# Designing a minibinder against a Haematospirillum pyrophosphokinase

The target was 2-amino-4-hydroxy-6-hydroxymethyldihydropteridine pyrophosphokinase from Haematospirillum.

Target sequence: MSVFVAFGANLTGPCGSPAQAFDAAIILLEQHGVPVTQRSSLWESAPVPRSEQPWYVNAVVQVDTDLPPRDLLNLLHRIESVMGRVRSEPNASRVIDLDLLAYHTYAVGEKGGEELRLPHPRLHERAFVLFPLQEIAPNWIHPVSGACIPDMMAALDPSQEIRCLAAQ

Starting binder sequence: RRRRSRRDYYDELREQIKKGGFSKRDTILAQYLFNFLINQVESSRDGDFDEEIEEFLDEIDNPDIRNLLRRIMRKILRERRR

Predicted structure:
């Protein structure tokens, strides 16, 4: 049983760090009845497309939930808002992104609406998803393509720069 | 009577967290949410801000964190009204 959520952040706040933001996101999930059962390390990745913007920090968590996929996605959006709501001004800091990567063996694209696509349609192309996902679910098989994580990683565009923030 | 600064409110937050015996996890969340709220105060206008802050606080499940942040934010709002 495998429900995976991706975390991404580009933080520069005085009281915040990527680790604290990741911890806060996990706490919020648990407070809403979605316990986190596995969490990856933090990974630093280059912006895509390449730009002057700071690098992103990414991670993946596995959650244990009975929420239907649409309800889980709605919860992720509410947590994003709590953690870094951008109200009306583009200069407001973007704090975190939460994406639903996979929900068991569900394959949703025909009727799930434009926001609900499962597995996430680009997870197999993204080093910043595959590296933390391999860390916590090394035996996961893509439910549509049947690909294992090493095969998906071998197909990655090699220009994607990523490294683990493994400092203790 | 001296004016209170942003740092004074952070110090008060830390004191109240310690006094309340908050867990490490609750401390992390409270500090993160406080930083977000203080930034909202600095960028917002009077009126709509109070209701928006209260709605935001209502989404916080932990009542100790919610009540702590509400108390501090209300102090800040009072001092802004002059």
């Amino acid at each position: 049983m495998s429900v995976f959520v991706a975390f991404g952040a580009n933080l520069t706040g005085p009281c915040g760090s990527p680790a604290q933001a990741f911890d806060a996101a996990i706490i919020l999930l648990e407070q809403h009845g979605v316990p986190v059962t596995q969490r990856s390390s933090l990974w630093e990745s280059a912006p895509v497309p390449r730009s002057e913007q700071p690098w992103y920090v990414n991670a993946v968590v596995q959650v244990d939930t009975d929420l239907p996929p649409r309800d889980l996605l709605n919860l992720l959006h509410r947590i994003e808002s709590v953690m870094g709501r951008v109200r009306s001004e583009p200069n407001a800091s973007r704090v975190i992104d939460l994406d639903l990567l996979a929900y068991h063996t569900y394959a949703v694209g025909e009727k799930g609406g434009e926001e609900l696509r499962l597995p996430h349609p680009r997870l197999h192309e993204r080093a910043f998803v595959l590296f933390p996902l391999q860390e916590i679910a090394p035996n996961w098989i893509h439910p549509v393509s049947g690909a294992c994580i090493p095969d998906m990683m071998a197909a990655l565009d090699p220009s994607q720069e990523i490294r683990c923030l493994a400092a203790q | 009577r001296r004016r209170r600064s942003r740092r004074d409110y952070y110090d008060e937050l830390r004191e109240q967290i310690k006094k309340g015996g908050f867990s490490k996890r609750d401390t992390i969340l409270a500090q993160y949410l406080f930083n977000f709220l203080i930034n909202q105060v600095e960028s917002s206008r009077d009126g709509d801000f109070d209701e928006e802050i209260e709605e935001f606080l209502d989404e916080i499940d932990n009542p100790d964190i919610r009540n702590l942040l509400r108390r501090i934010m209300r102090k800040i709002l009072r001092e802004r009204r002059r």

All structures and binding outcomes described here were computed predictions, not measurements.

## Along the binder's helices 2 and 3

With R25→A, L29→F and F56→D, the binder's predicted engagement with the target was impaired relative to the starting design. Neither design could be placed reliably on the target, so no contacts explained the difference. The starting design remained the reference, the best so far and the base for the next variant.

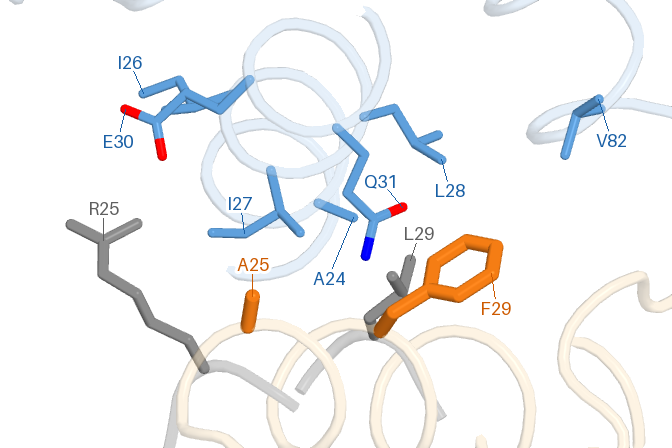
L29→F and R25→A near target A24, I27, L28 and E30, with old side chains gray, new ones orange and target residues blue. Here and below, any dashes link polar atoms that lie close in one sampled model; the text goes by what most predictions agree on, which may be fewer bonds.

The R25→K mutation alone was predicted to help binding. The binder now took up a defined position, with K25 on helix 2 lying against target I27 and forming a salt bridge with target E30. Arginine is also positive, so lysine's slimmer tip may have been the advantage. This variant became the reference.

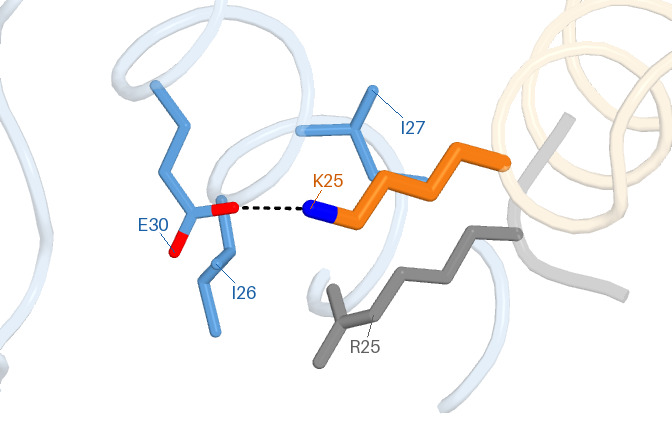
R25→K beside target I26, I27 and E30.

With Y32→K, F56→E and D61→N, the binder was expected to bind far worse. In the reference, Y32 had touched target A21, A24 and M83 and hydrogen-bonded to the M83 backbone. F56 had covered target V82, while D61 had a hydrogen bond to target H32 and a salt bridge to target R78. The variant had no reliable placement, and no single mutation could be blamed.

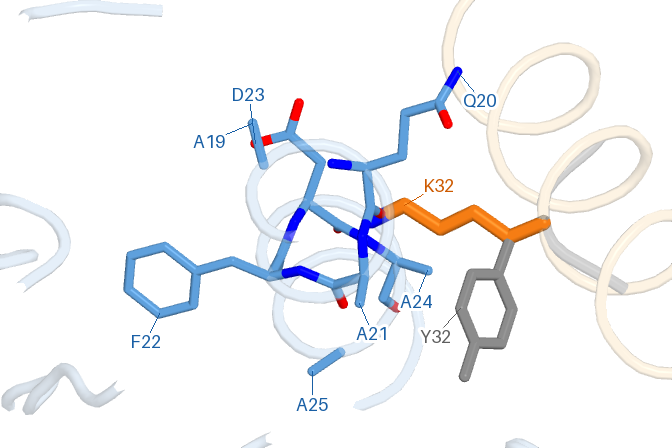
Y32→K, with the variant overlaid on the earlier pose, near target Q20, A21 and A24.

The variant carrying L33→I, E42→N and F56→Y was modelled as about as good a binder as the reference. I33 only grazed target V82, where leucine had packed, while Y56 kept its contact with V82 and added a hydrogen bond to that residue's backbone. Binder D26 gained a hydrogen bond to target Q31, and position 42 stayed unengaged. Gains and losses may have cancelled, and the mutations were not kept.

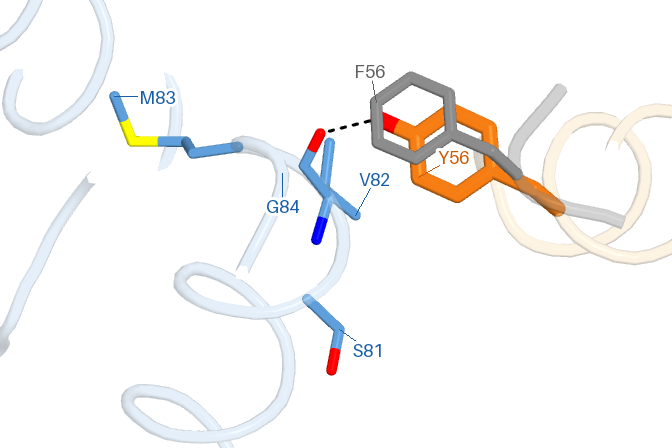
F56→Y beside target S81, V82, M83 and G84.

I28→R, compared with the reference, was predicted to reduce affinity. Isoleucine had rested against target I27, and with arginine the binder's position became uncertain. A long, charged side chain probably suited this nonpolar contact poorly.

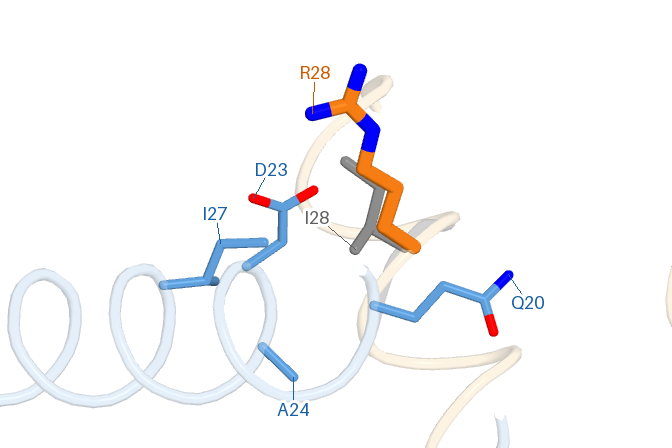
I28→R near target Q20, D23, A24 and I27.

For L33→D, binding was expected to fall sharply. Leucine had packed against target V82, whereas the variant found no dependable pose. Burying a carboxylate against valine would cost it its water without supplying a partner, a plausible reason for the loss.

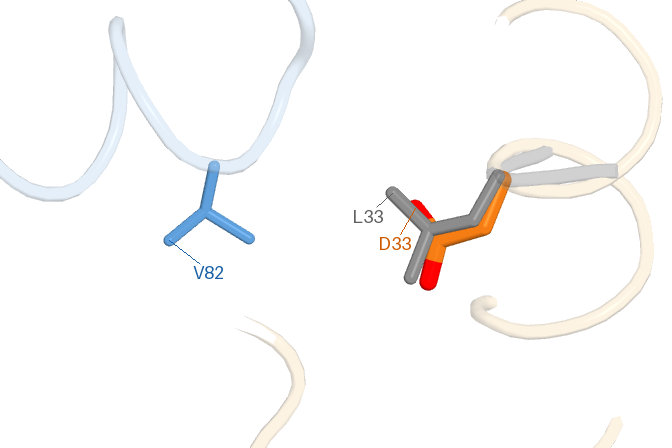
L33→D, with the variant overlaid on the earlier pose, beside target V82.

## The middle and far end of helix 2

When the binder took on Y32→F, its predicted engagement was roughly preserved. The ring kept its neighbors and added target C15 and Q20, but lost the hydrogen bond to the target M83 backbone. New polar links from binder D26, S44 and E59 to target Q31, R87 and R85, respectively, may have compensated. The reference kept tyrosine.

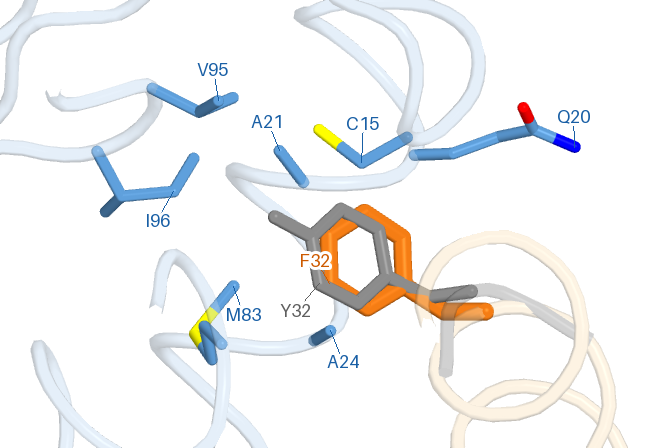
Y32→F among target C15, Q20, A21, A24 and M83.

The E42→W mutation was computed to be about neutral for binding. Neither side chain touched the target consistently, so the large ring apparently had nothing to cover. Contacts gained between binder E52 and target R87, and binder E59 and target R85, brought no clear benefit, and E42 stayed.

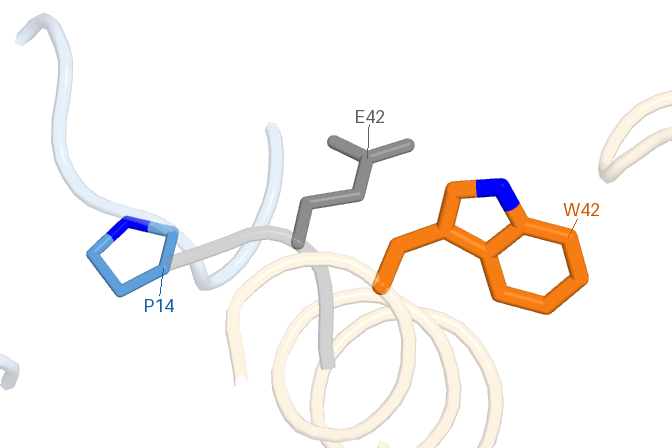
E42→W with target P14.

With N39→Q, the binder was predicted to bind about equally well. The longer amide still met target P14 but no longer C15, while binder D26 gained a hydrogen bond to target Q31. Either amide seemed acceptable, and N39 was retained.

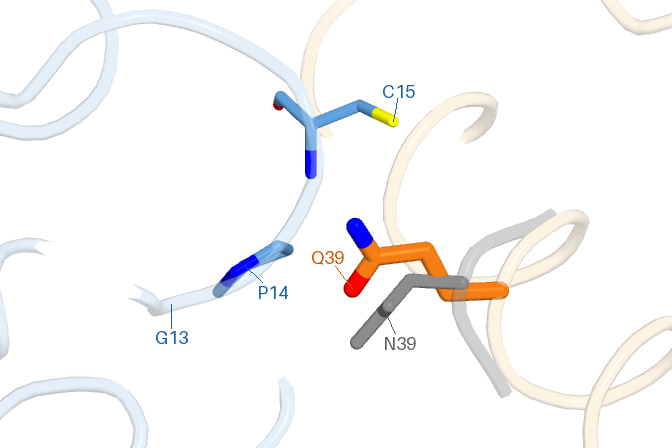
N39→Q near target G13, P14 and C15.

The F36→M variant was predicted to be a better binder than the reference. Phenylalanine had touched target G84 and V95, whereas methionine lay against C15, M83 and G84, perhaps because a flexible chain followed this surface better than a rigid ring. Target R85 also gained packing from binder F56 and a salt bridge from binder E59. M36 was carried forward.

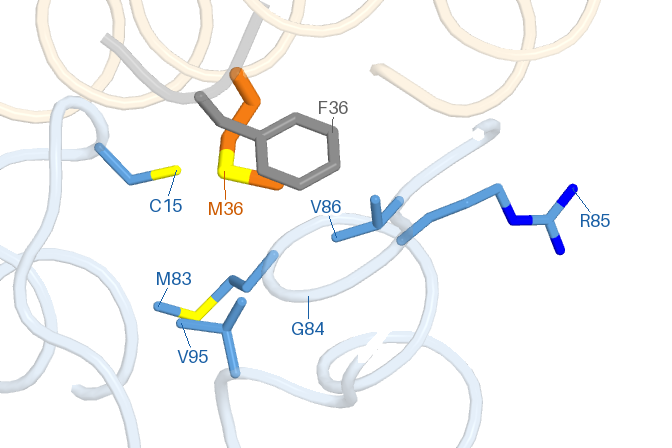
F36→M among target C15, M83, G84 and V95.

## Helix 3 and the middle of helix 2

F56→Q, compared with the new reference, was predicted to enhance affinity. The ring's packing against target V82 and R85 gave way to hydrogen bonds with the backbone of target S81 and V82. Carbonyls near a helix end often lack partners, which a glutamine amide could supply. Binder L33 also packed against target V82, and binder E59 gained a hydrogen bond to target S81. Q56 joined the reference.

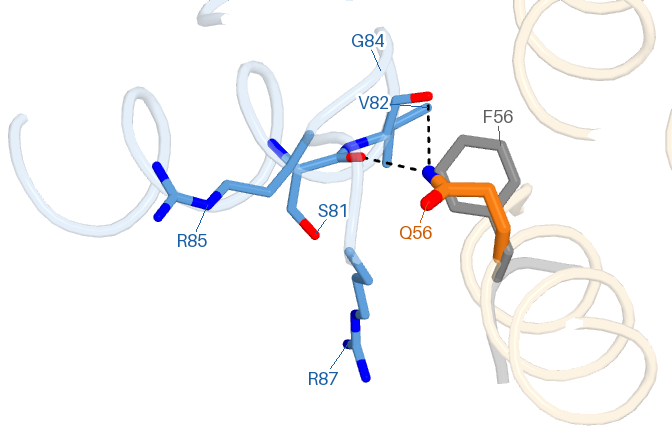
F56→Q beside target S81, V82 and R85.

For R6→N, Y32→L and N35→D together, binding was expected to fall steeply. R6 had made no lasting contact, but Y32 had occupied the target's A21, A24 and M83 patch, and N35 had touched target C15. The variant could not be placed with confidence. Losing the ring or adding a charge could each have contributed, but their effects were not separated.

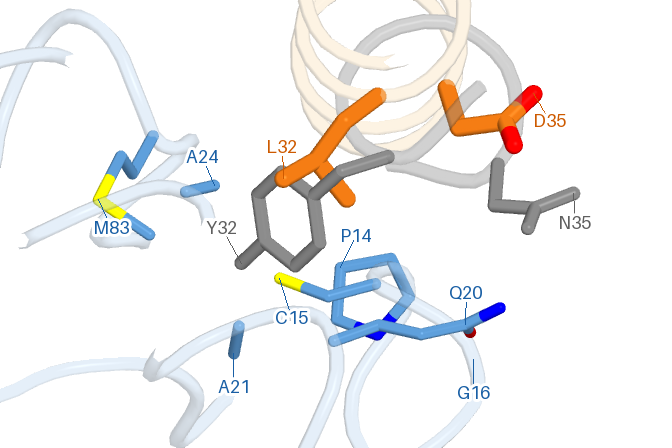
Y32→L and N35→D near target C15, A21, A24 and M83.

When the binder took on E59→L, its predicted engagement was severely impaired. Glutamate had hydrogen-bonded to target S81, while leucine lay against target H32 and V82. Binder Q56 lost its bond to the target V82 backbone, and binder D61 lost its links to target H32 and R78. The new packing apparently could not repay this wider disruption.

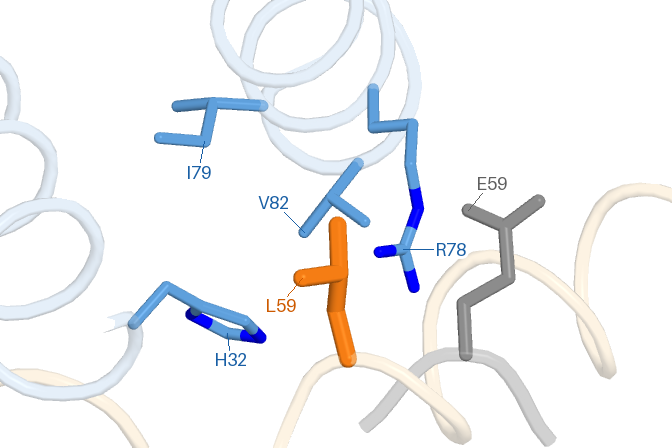
E59→L, with the old binder overlaid on the new pose, near target H32, R78 and V82.

The Y32→F mutation, made now alongside M36 and Q56, was predicted to hurt binding. Again the ring added target C15 and Q20 and gave up the bond to the M83 backbone. This time no polar links appeared elsewhere, and binder Q56 lost its bond to target V82. The hydroxyl's value thus seemed to depend on the surrounding interface.

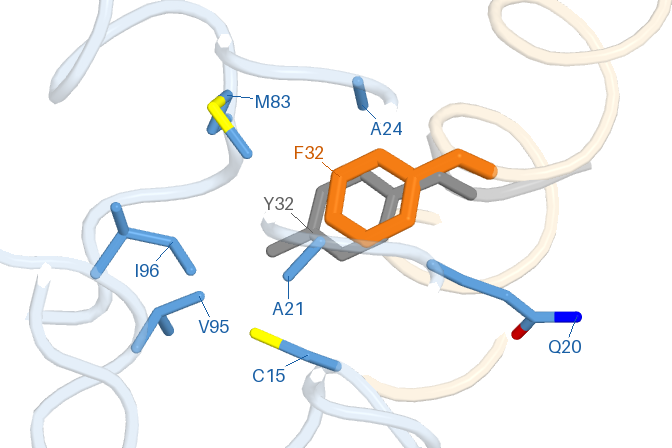
Y32→F with target C15, Q20, A21, A24 and M83.

With E55→D, the binder was expected to bind about as well as before. Neither acid made a persistent target contact, and the charge was unchanged, which probably explained the tolerance. E55 was retained.

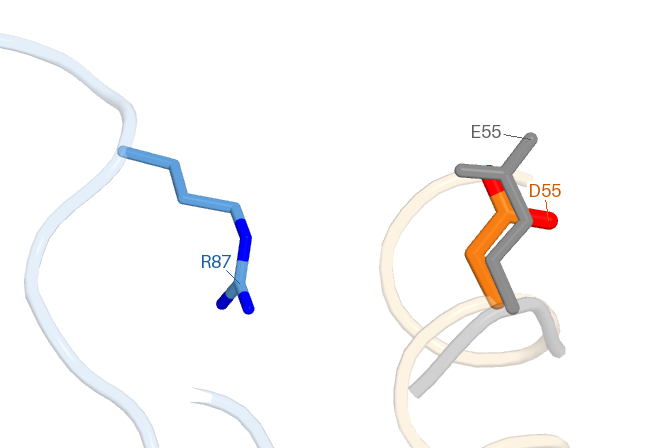
E55→D with target R87.

The E52→W variant was modelled as a worse binder than the reference. Both side chains rested against target R87, but contacts shifted elsewhere. Binder E59 traded its hydrogen bond to target S81 for a salt bridge with R78 and packing against R78 and V82. Binder Q56 and D61 lost their bonds to target S81 and H32, respectively. The bulky ring may have nudged helix 3 out of position.

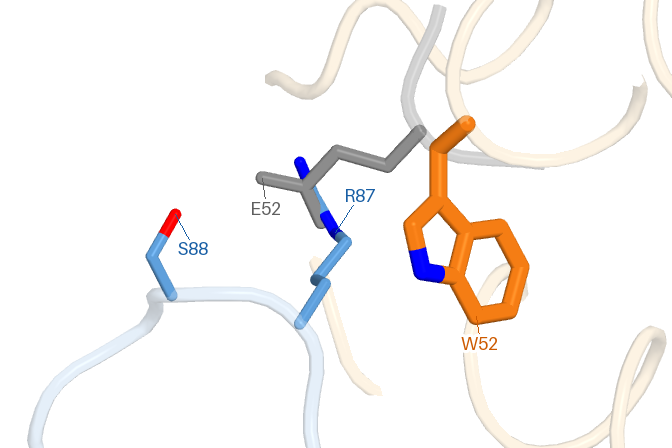
E52→W beside target R87 and S88.

## The rim of the interface

Q16→E, E59→L and N62→I, compared with the reference, were together predicted to enhance affinity. L59 now lay against target S81 and V82, and I62 in the binder's loop reached target Q31, where asparagine had made no stable contact. Position 16 stayed unengaged. Unlike with E59→L alone, the hydrogen bonds of binder Q56 and D61 survived. I62 may have steadied this arrangement, but its contribution was not isolated. All three mutations were kept.

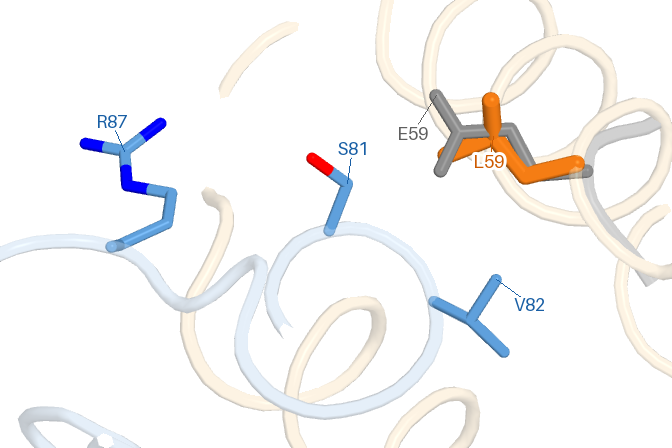
E59→L near target S81, V82 and R87.

For S43→E, binding was expected to hold roughly steady. Serine had only brushed target R87, and glutamate made similarly faint contact with target N91. The position seemed too peripheral to matter much, and S43 stayed.

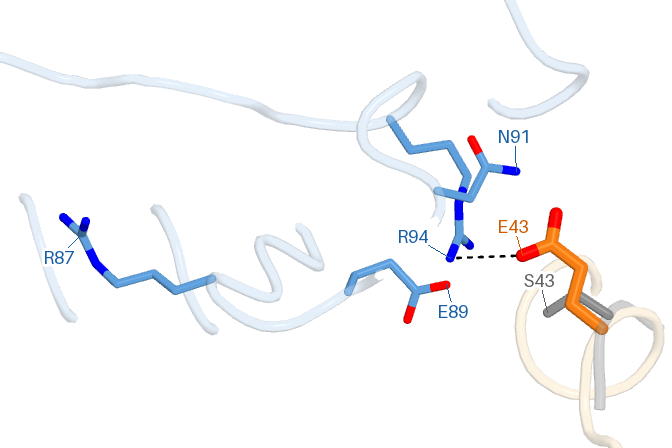
S43→E near target R87, E89, N91 and R94.

## The interface as a whole

The best design carried Q16→E, R25→K, F36→M, F56→Q, E59→L and N62→I. It had a confidently modelled interface and was predicted to bind far better than the starting design.

Final binder sequence: RRRRSRRDYYDELREEIKKGGFSKKDTILAQYLFNMLINQVESSRDGDFDEEIEEQLDLIDIPDIRNLLRRIMRKILRERRR

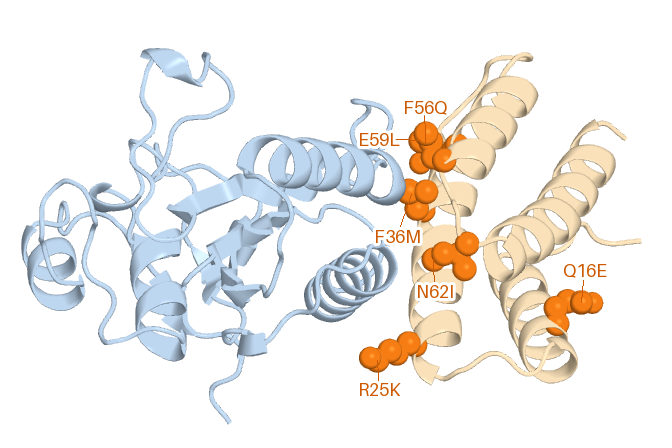
The final complex, with the target pale blue, the binder pale orange and side chains that differ from the start as orange spheres.

The predictions favored a largely nonpolar face on binder helix 2, with I28 and L29 against target I27 and its neighbors, L33 against target V82, and a flexible methionine at 36 against target M83. Position 32 appeared to need an aromatic ring, preferably tyrosine, which also bonded to the target M83 backbone. Polar contacts flanked this face: lysine at 25 paired with target E30, and N35 bonded to the target C15 backbone.

On helix 3 and the following loop, the predictions favored glutamine at 56 for the backbone of target S81 and V82, with binder D61 holding target H32. Leucine at 59 was favored only in the company of E16 and I62.

They argued against charge at the nonpolar contacts, as with R28 and D33 in the binder, and against tryptophan at 52. Every variant that broke one of binder Q56's hydrogen bonds to the target backbone was predicted to bind worse, while the mutations tried at binder positions 39, 42, 43 and 55 offered no clear gain.